# Fitting a nanobody to a Pseudomonas response regulator

A lone aspartate stands out on one face of a Pseudomonas two-component system response regulator. It is the only charged residue in a site otherwise made largely of prolines and hydrophobic side chains, and that site was the target for a series of nanobody variants.

Target sequence: MSDTKIIAIVDDDESVRLALDGLLRSNGYSVRLYANAEAFLDSDAPRTTACLISDIQMPGLTGIQLYETLHADGVSLPVIFITGYPGPPPSIDPALPPPIAFFPKPFSCAQLMACLADVLGR

Starting nanobody: EVQLVESGGGVVQPGRSLRLSCAASGFTFSDNAMHWVRQAPGKGLEWIGYIWTFGYTGYNPSLKSLVTISRDDSTNTLYLQMNSLRAEDTAIYYCAKPDDEGIITMRPRLLGYWGKGTLVTVSS

Folding the sequences together gives this model.
Amino acid sequence: MSDTKIIAIVDDDESVRLALDGLLRSNGYSVRLYANAEAFLDSDAPRTTACLISDIQMPGLTGIQLYETLHADGVSLPVIFITGYPGPPPSIDPALPPPIAFFPKPFSCAQLMACLADVLGR
Amino acid sequence: EVQLVESGGGVVQPGRSLRLSCAASGFTFSDNAMHWVRQAPGKGLEWIGYIWTFGYTGYNPSLKSLVTISRDDSTNTLYLQMNSLRAEDTAIYYCAKPDDEGIITMRPRLLGYWGKGTLVTVSS
Repeated sequence: MSDTKIIAIVDDDESVRLALDGLLRSNGYSVRLYANAEAFLDSDAPRTTACLISDIQMPGLTGIQLYETLHADGVSLPVIFITGYPGPPPSIDPALPPPIAFFPKPFSCAQLMACLADVLGR
Repeated sequence: EVQLVESGGGVVQPGRSLRLSCAASGFTFSDNAMHWVRQAPGKGLEWIGYIWTFGYTGYNPSLKSLVTISRDDSTNTLYLQMNSLRAEDTAIYYCAKPDDEGIITMRPRLLGYWGKGTLVTVSS
């Protein structure tokens, strides 16, 4: 790979952020970590991120609200959700394109990396 | 052993409707999101949509008005209803599922189990 993609992680669980950080960096990605959706939105990350990996259930703005906010602001960013609940995905405004994927926690490292590579055209 | 077997394909005239079926076995069908994907001749895979447990669905926006996915958990059967078929809908139609029952994805390359496909030809 000749260039490094920035992957943003939004999750209020520090252990999940650190696990994803290690996994992604070992696979050649640059990583930016955010403890909540508001911190991600208040940064330049929406314009500089190649793919967002976000939790759904978070204090403040949920991952779904983050997704809908990005689309309302005209930001077309690939989003992969990771969730601790394996039940039906939350409702998303049906006018919006579906996100890239929903993964359970704990996630399959191999399958998450394959998804990310596919999204980024690798 | 996971098995997915599509049926219901054939030659249809433009403007007609067709319902495809996918018989599933070898896993707990009701616990799995199920997907339809198609491949037109000489083209790449095109994700159609998924259906989750209790009837939650998501669709490729370009196809949303043309298709409806349903499931019958009592018979382990997935369905694809297609309406107002056009020549461009000619394709092999596959049912598929991810390796991991908890993953839902619109990226066909991430679906680990596939049926053999059923050919739909829309021809006047």

All structures and binding effects described here were computed by a prediction model, and none was measured at the bench. Numbering is sequential along each chain and follows no antibody scheme.

At the start, the binder's CDR3 loop paired with the target's backbone at Ile100 and Phe102 and reached the helix carrying that aspartate, Asp118. CDR2 and the framework rested on proline-rich loops. Each variant was built from, and compared with, the best design so far, called the working design.

## Met106→Ile and Arg107→Thr

In CDR3, Met106 touched the target's Pro98 and made a backbone hydrogen bond with Ile100. Arg107 lay against the target's Ile100 and Val119, holding Asp118 through a salt bridge and a hydrogen bond to its backbone.

The variant was predicted to bind more weakly and was dropped. It had no reliable modelled position, though threonine's inability to form a salt bridge may have mattered.

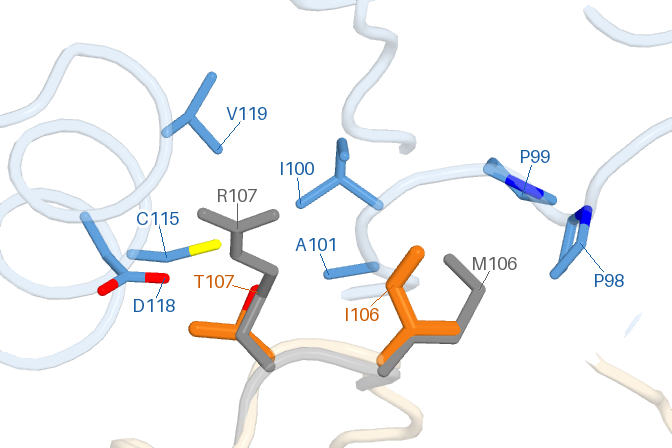
Met106→Ile and Arg107→Thr, with old side chains in gray, new ones in orange, and target residues including Pro98, Ile100 and Asp118 in blue. Only one of the repeated predictions is pictured each time, with dashes for its possible hydrogen bonds; the description keeps to bonds found in a majority of the models.

## Trp52→Met and Arg107→Thr

Trp52 in CDR2 covered the target's Gly87, Pro88 and Pro89, while Arg107 paired with Asp118 on the helix. Replacing both was computed to be strongly unfavorable. The binder's placement was uncertain, but it may have lost support on both sides of the site.

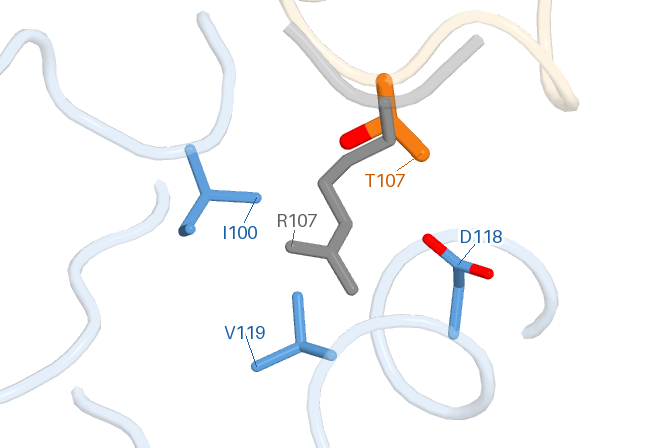
Arg107→Thr beside the target's Ile100, Asp118 and Val119.

## Trp52→Leu

Here only the tryptophan over the target's Gly87 to Pro89 changed. The edit was predicted to be damaging, and no dependable arrangement emerged. Prolines stack well on aromatic faces, so leucine probably lacked the broad, flat surface this loop suits.

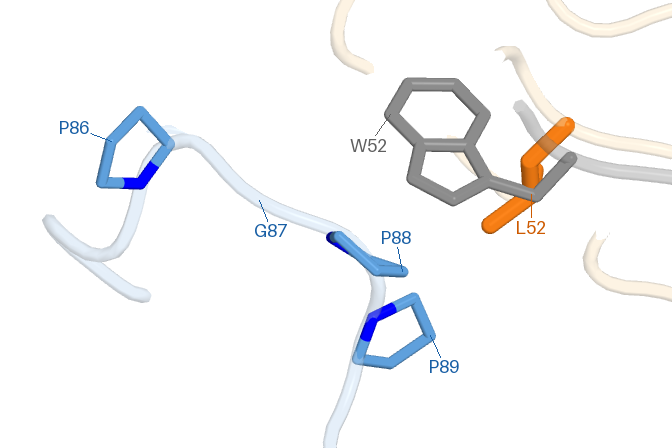
Trp52→Leu with the target loop from Pro86 to Pro89.

## Met106→Ile and Arg107→Pro

These edits replaced the methionine touching the target's Pro98 and the arginine bound to its Asp118. Binding was predicted to be weaker, with the geometry unresolved. Proline has no charge and restricts the backbone, either of which could have contributed.

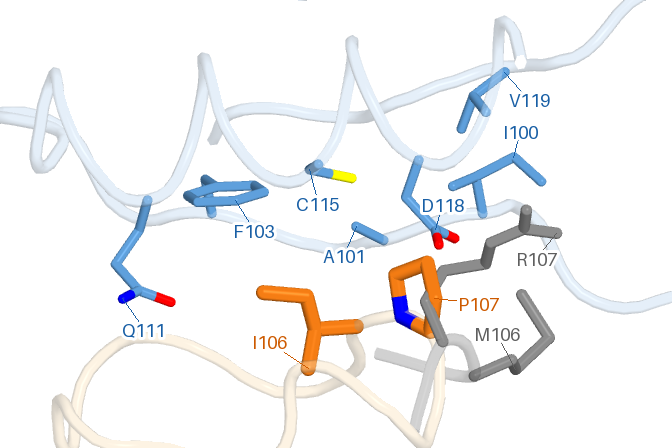
Met106→Ile and Arg107→Pro near the target's Ile100, Phe103 and Asp118.

## Tyr59→Glu and Arg107→Asn

Tyr59 in CDR2 only grazed the target's Pro98, whereas Arg107 engaged Asp118 directly. The pair was predicted to be severely damaging, so the start remained the working design. No trustworthy contacts were available, but short, neutral asparagine seemed a poor substitute for arginine, and glutamate may have been unwelcome near a nonpolar loop.

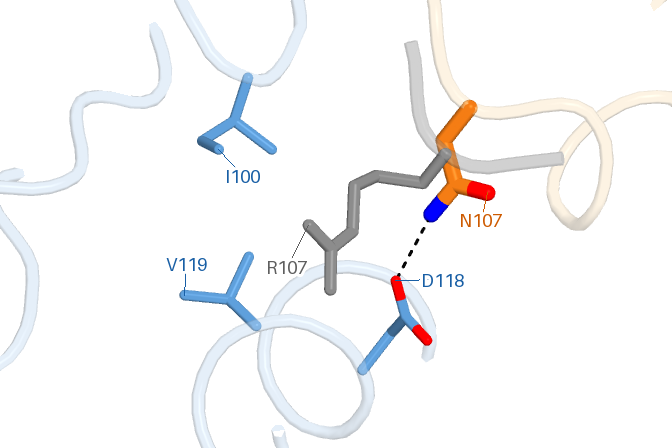
Arg107→Asn with the target's Ile100, Asp118 and Val119.

## Tyr56→Thr and Asp100→Glu

Tyr56 in CDR2 rested on the target's Pro88, and Asp100 in CDR3 brushed its Gln111. This variant was predicted to bind more tightly and became the working design.

Thr56 still met Pro88, while Glu100 lightly touched the target's Ser108 as well as Gln111. Glutamate's longer reach may have helped, but such small contact changes did not clearly explain the gain.

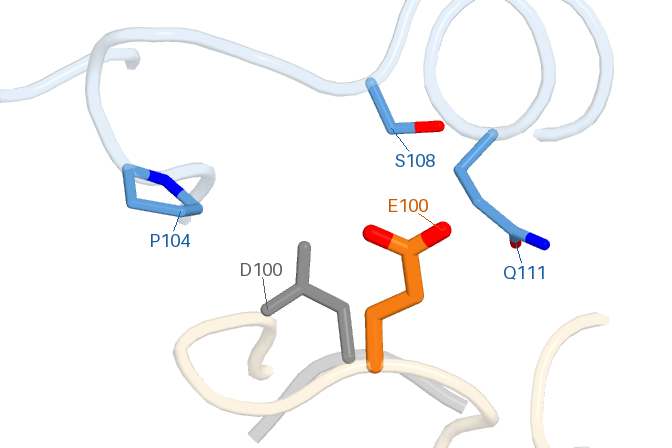
Asp100→Glu near the target's Pro104, Ser108 and Gln111.

## Tyr59→Leu and Arg107→Asn

Tyr59 now had no steady partner, while Arg107 still held the target's Ile100 and Asp118. The variant was predicted to bind much more weakly and could not be placed reliably. Arg107→Asn had fared badly with both Tyr59 replacements, making the salt bridge a suspect, although both variants also lost the tyrosine.

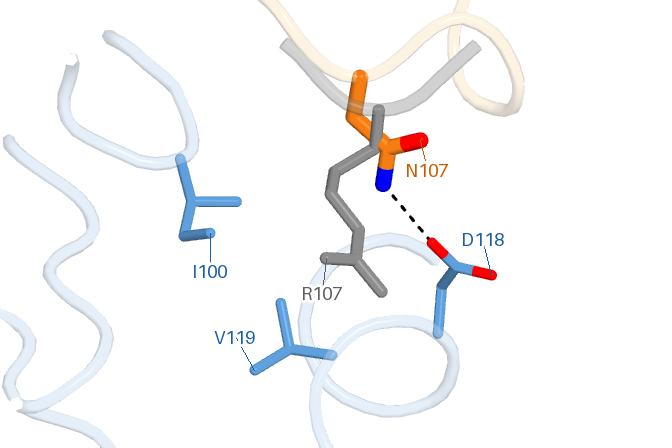
Arg107→Asn alongside the target's Ile100, Asp118 and Val119.

## Met106→Gly

In the working design, Met106 nestled against the target's Pro98, Pro99 and Phe102. Removing its side chain was computed to be highly unfavorable and left no well-defined complex. Glycine probably emptied a hydrophobic patch and loosened the backbone that paired with the target's Ile100.

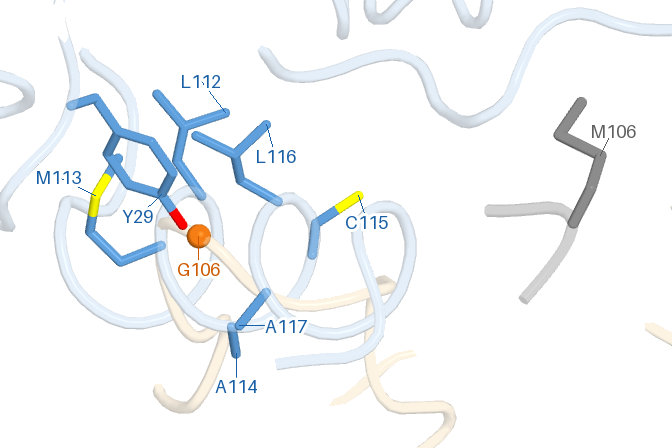
Met106→Gly laid onto the working design's pose, with the target's Tyr29 and Leu112 to Ala117.

## Tyr50→Asp

Tyr50 in CDR2 leaned on the target's Pro89. Aspartate there was predicted to be very damaging. The binding geometry was uncertain, but a small, charged group would be expected to cover proline poorly and to resist burial.

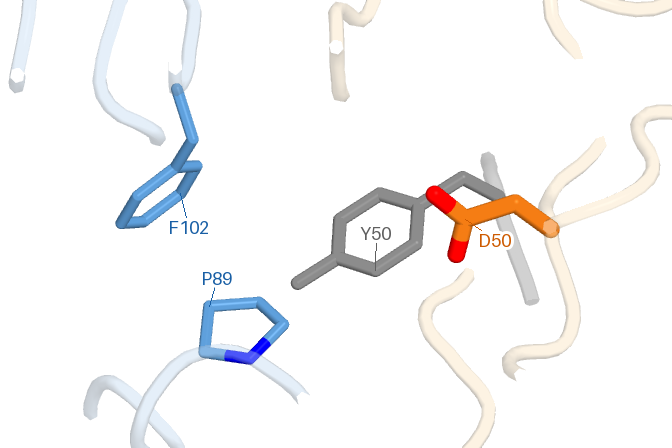
Tyr50→Asp near the target's Pro89 and Phe102.

## Met106→Phe and Leu110→Val

Met106 sat among the target's Pro98, Pro99 and Phe102, and Leu110 in CDR3 touched Ala114 and Cys115 on the helix. The combination was computed to be unfavorable.

Phe106 added packing against the target's Ile100 and Ala101, but Val110 touched Asp118 in place of leucine's partners. The framework's Trp47 and Lys64 also lost the target's Pro98 and Pro94, suggesting that local gains came with a poorer overall fit.

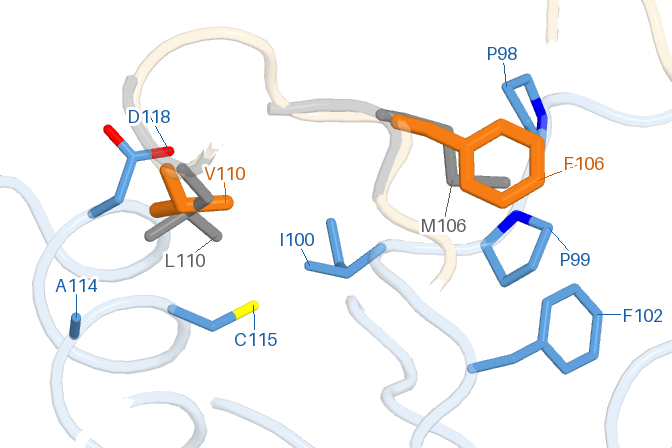
Met106→Phe and Leu110→Val with the target's Pro98, Phe102, Ala114, Cys115 and Asp118.

## Tyr50→Leu and Ile104→Met

Both original residues touched the target's Pro89, and Ile104 in CDR3 also met Phe102 through packing and backbone hydrogen bonding. Predicted binding was far weaker, with no settled orientation. Losing either the aromatic ring or isoleucine's strand-favoring shape could have disturbed this shared patch.

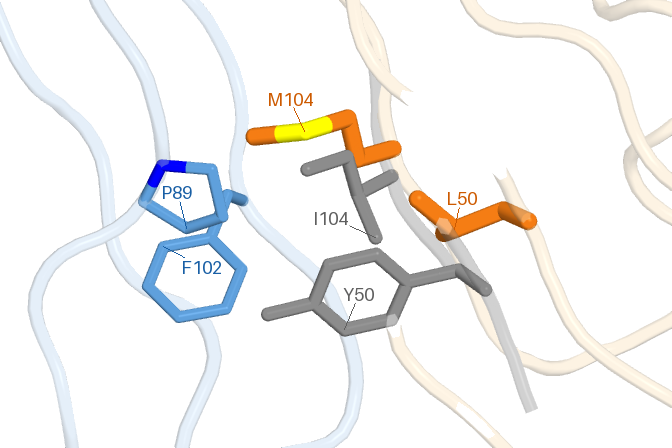
Tyr50→Leu and Ile104→Met beside the target's Pro89 and Phe102.

## Thr56→Met and Met106→Trp

Thr56 contacted the target's Pro88, and Met106 its Pro98, Pro99 and Phe102. Enlarging both was predicted to be damaging.

The new residues kept those partners, but the framework's Trp47, Pro61 and Lys64 lost their proline contacts. As with phenylalanine, a bulky ring at 106 may have pushed the framework away, although neither ring was tried alone.

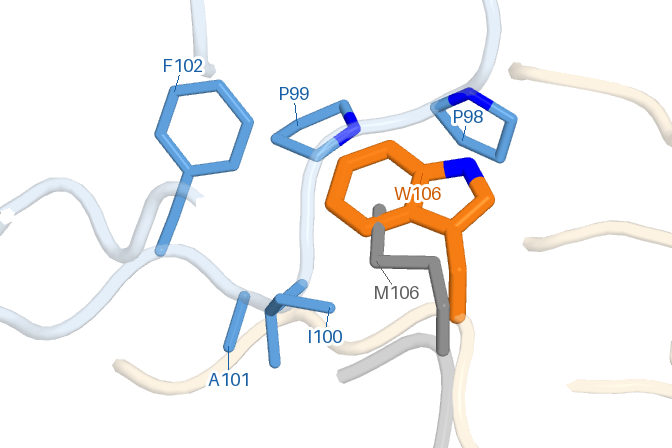
Met106→Trp with target residues Pro98 to Phe102.

## Met106→Ile and Arg107→Thr, with Thr56 and Glu100 in place

This pair returned on the updated working design, where Met106 lay by the target's Pro98, Pro99 and Phe102 and Arg107 bridged to Asp118. The variant was again predicted to bind more weakly.

Ile106 kept the backbone bond to the target's Ile100. Thr107 touched Asp118 without a salt bridge or hydrogen bond, a plausible source of the loss.

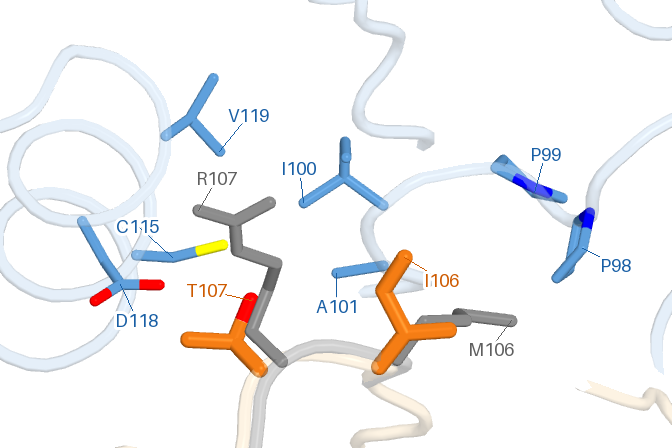
Met106→Ile and Arg107→Thr near the target's Pro98, Ile100 and Asp118.

## Thr53→Tyr and Leu110→Gly

Thr53 in CDR2 had no consistent target contact, while Leu110 covered the target's Ala114 and Cys115. The edits were computed to be strongly unfavorable and were discarded. No credible complex resulted. Glycine may have uncovered the helix, or tyrosine may have crowded CDR2.

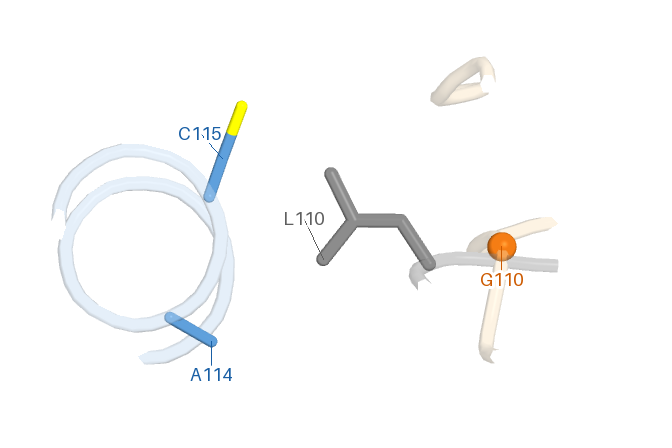
Leu110→Gly beside the target's Ala114 and Cys115.

## Met106→Ile

This time the methionine against the target's Pro98, Pro99 and Phe102 changed alone. The edit was predicted to be advantageous and was carried forward.

Ile106 touched the target's Pro98 and Ile100 and kept the backbone bond, while neighboring Thr105 gained contact with the target's Ala101. A branched side chain may have steadied the extended backbone in this setting. The preceding isoleucine variant differed only by Arg107→Thr, which singled out that edit as its liability.

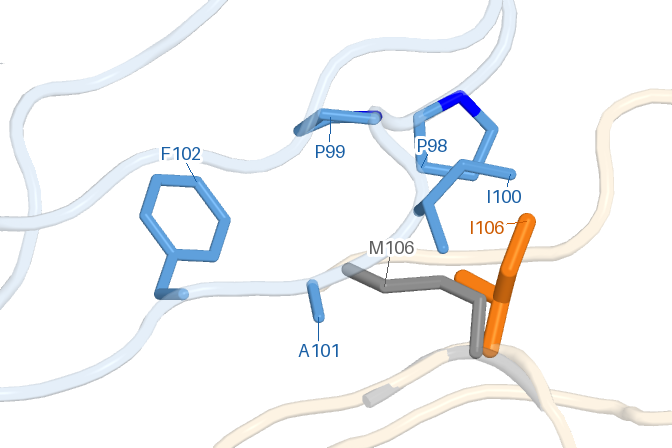
Met106→Ile with target residues Pro98 to Phe102.

## Asp99→Glu and Thr105→Ile

In CDR3, Asp99 skimmed the target's Gln111, and Thr105 touched Ala101 while hydrogen bonding to the backbone of Ile100. The variant was predicted to bind more tightly and became the working design.

Glu99 still made only glancing contact. Ile105 gave up the hydrogen bond but lay against the target's Ala101 and Phe103, while the binder's Arg109 lost its packing against Asp118. Better hydrophobic coverage may have outweighed those losses, though the edits were not separated.

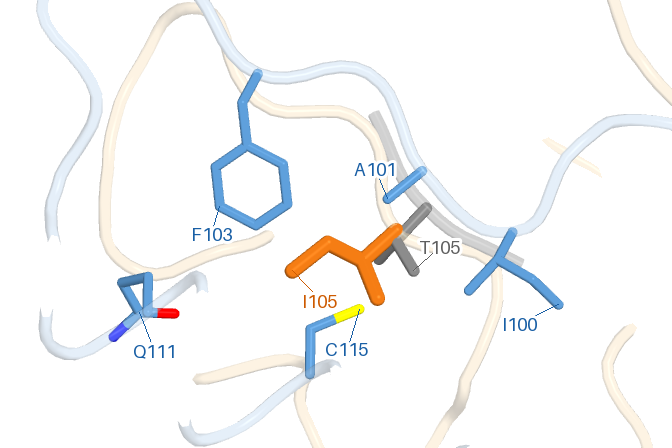
Thr105→Ile near the target's Ile100, Ala101 and Phe103.

## Phe54→Ile and Ile103→Leu

Phe54 in CDR2 touched the target's Pro88, and Ile103 in CDR3 its Phe103, Pro104 and Gln111. The pair was predicted to be tolerated, with essentially no change, and was not adopted.

Ile54 retained Pro88, Leu103 retained only Phe103, and the binder's Ile105 shifted from Phe103 to Cys115. Similar hydrophobic side chains apparently allowed comparable packing.

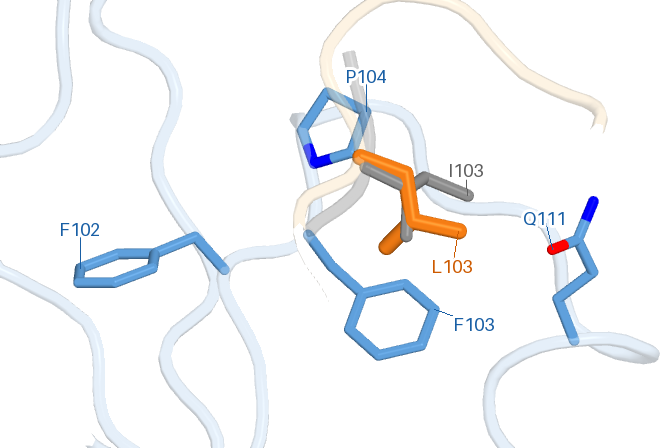
Ile103→Leu with the target's Phe103, Pro104 and Gln111.

## Asn32→Tyr and Ile106→Met

Asn32 in CDR1 had no steady target contact, and Ile106 met the target's Ile100 through packing and a backbone bond. Together the edits were computed to be favorable, and both were kept.

Met106 spread across the target from Pro98 to Phe102, while Tyr32 found no lasting partner. Isoleucine had earlier outperformed methionine, so either the preference depended on the surrounding residues or tyrosine helped indirectly. The contacts did not settle which.

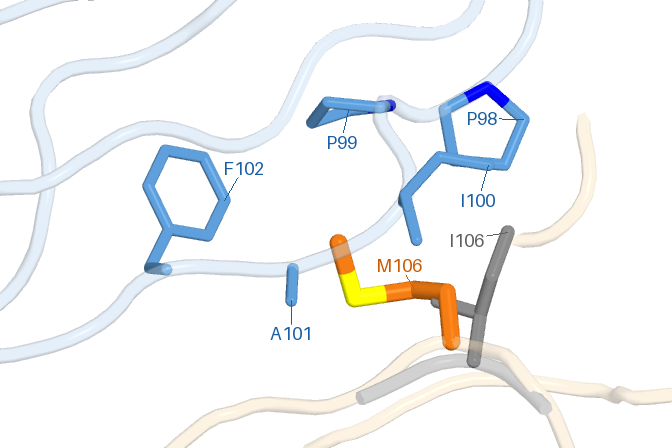
Ile106→Met alongside target residues Pro98 to Phe102.

## What this target wants from a binder

That last variant was the best overall, with a confidently modelled interface and far tighter predicted binding than the start. It carried Asn32→Tyr, Tyr56→Thr, Asp99→Glu, Asp100→Glu and Thr105→Ile.

Final nanobody: EVQLVESGGGVVQPGRSLRLSCAASGFTFSDYAMHWVRQAPGKGLEWIGYIWTFGTTGYNPSLKSLVTISRDDSTNTLYLQMNSLRAEDTAIYYCAKPEEEGIIIMRPRLLGYWGKGTLVTVSS

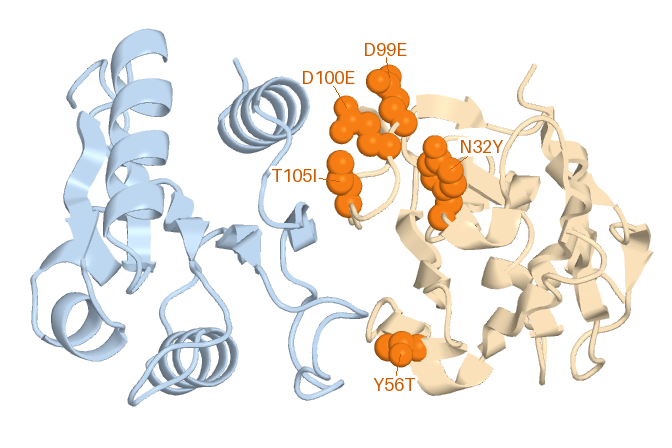
The whole final complex, with the target in pale blue, the binder in pale orange and side chains that differ from the start as orange spheres.

The predictions favored a CDR3 that paired backbone to backbone with the target, Ile104 with Phe102 and residue 106 with Ile100, and covered that stretch with hydrophobic side chains. Methionine or isoleucine suited binder position 106. Isoleucine or leucine served at 103, while Ile105 had no clear contact in the final model.

At the helix, they favored Arg107 reaching the target's Asp118, supported by a salt bridge from Arg109 and by Leu110 over Ala114 and Cys115. The binder's Glu99 and Glu100 finished with hydrogen bonds to the target's Gln111 and Ser108, respectively. Near the proline-rich loops, the preference was for aromatic Tyr50 and Trp52, with the framework's Trp47, Pro61 and Lys64 close against the target.

The clearest things to avoid, according to the predictions, were glycine at binder position 106, aspartate at 50, leucine at 52 and loss of arginine at 107. Large rings at 106 and smaller residues at 110 also looked unfavorable, though that evidence came only from paired edits.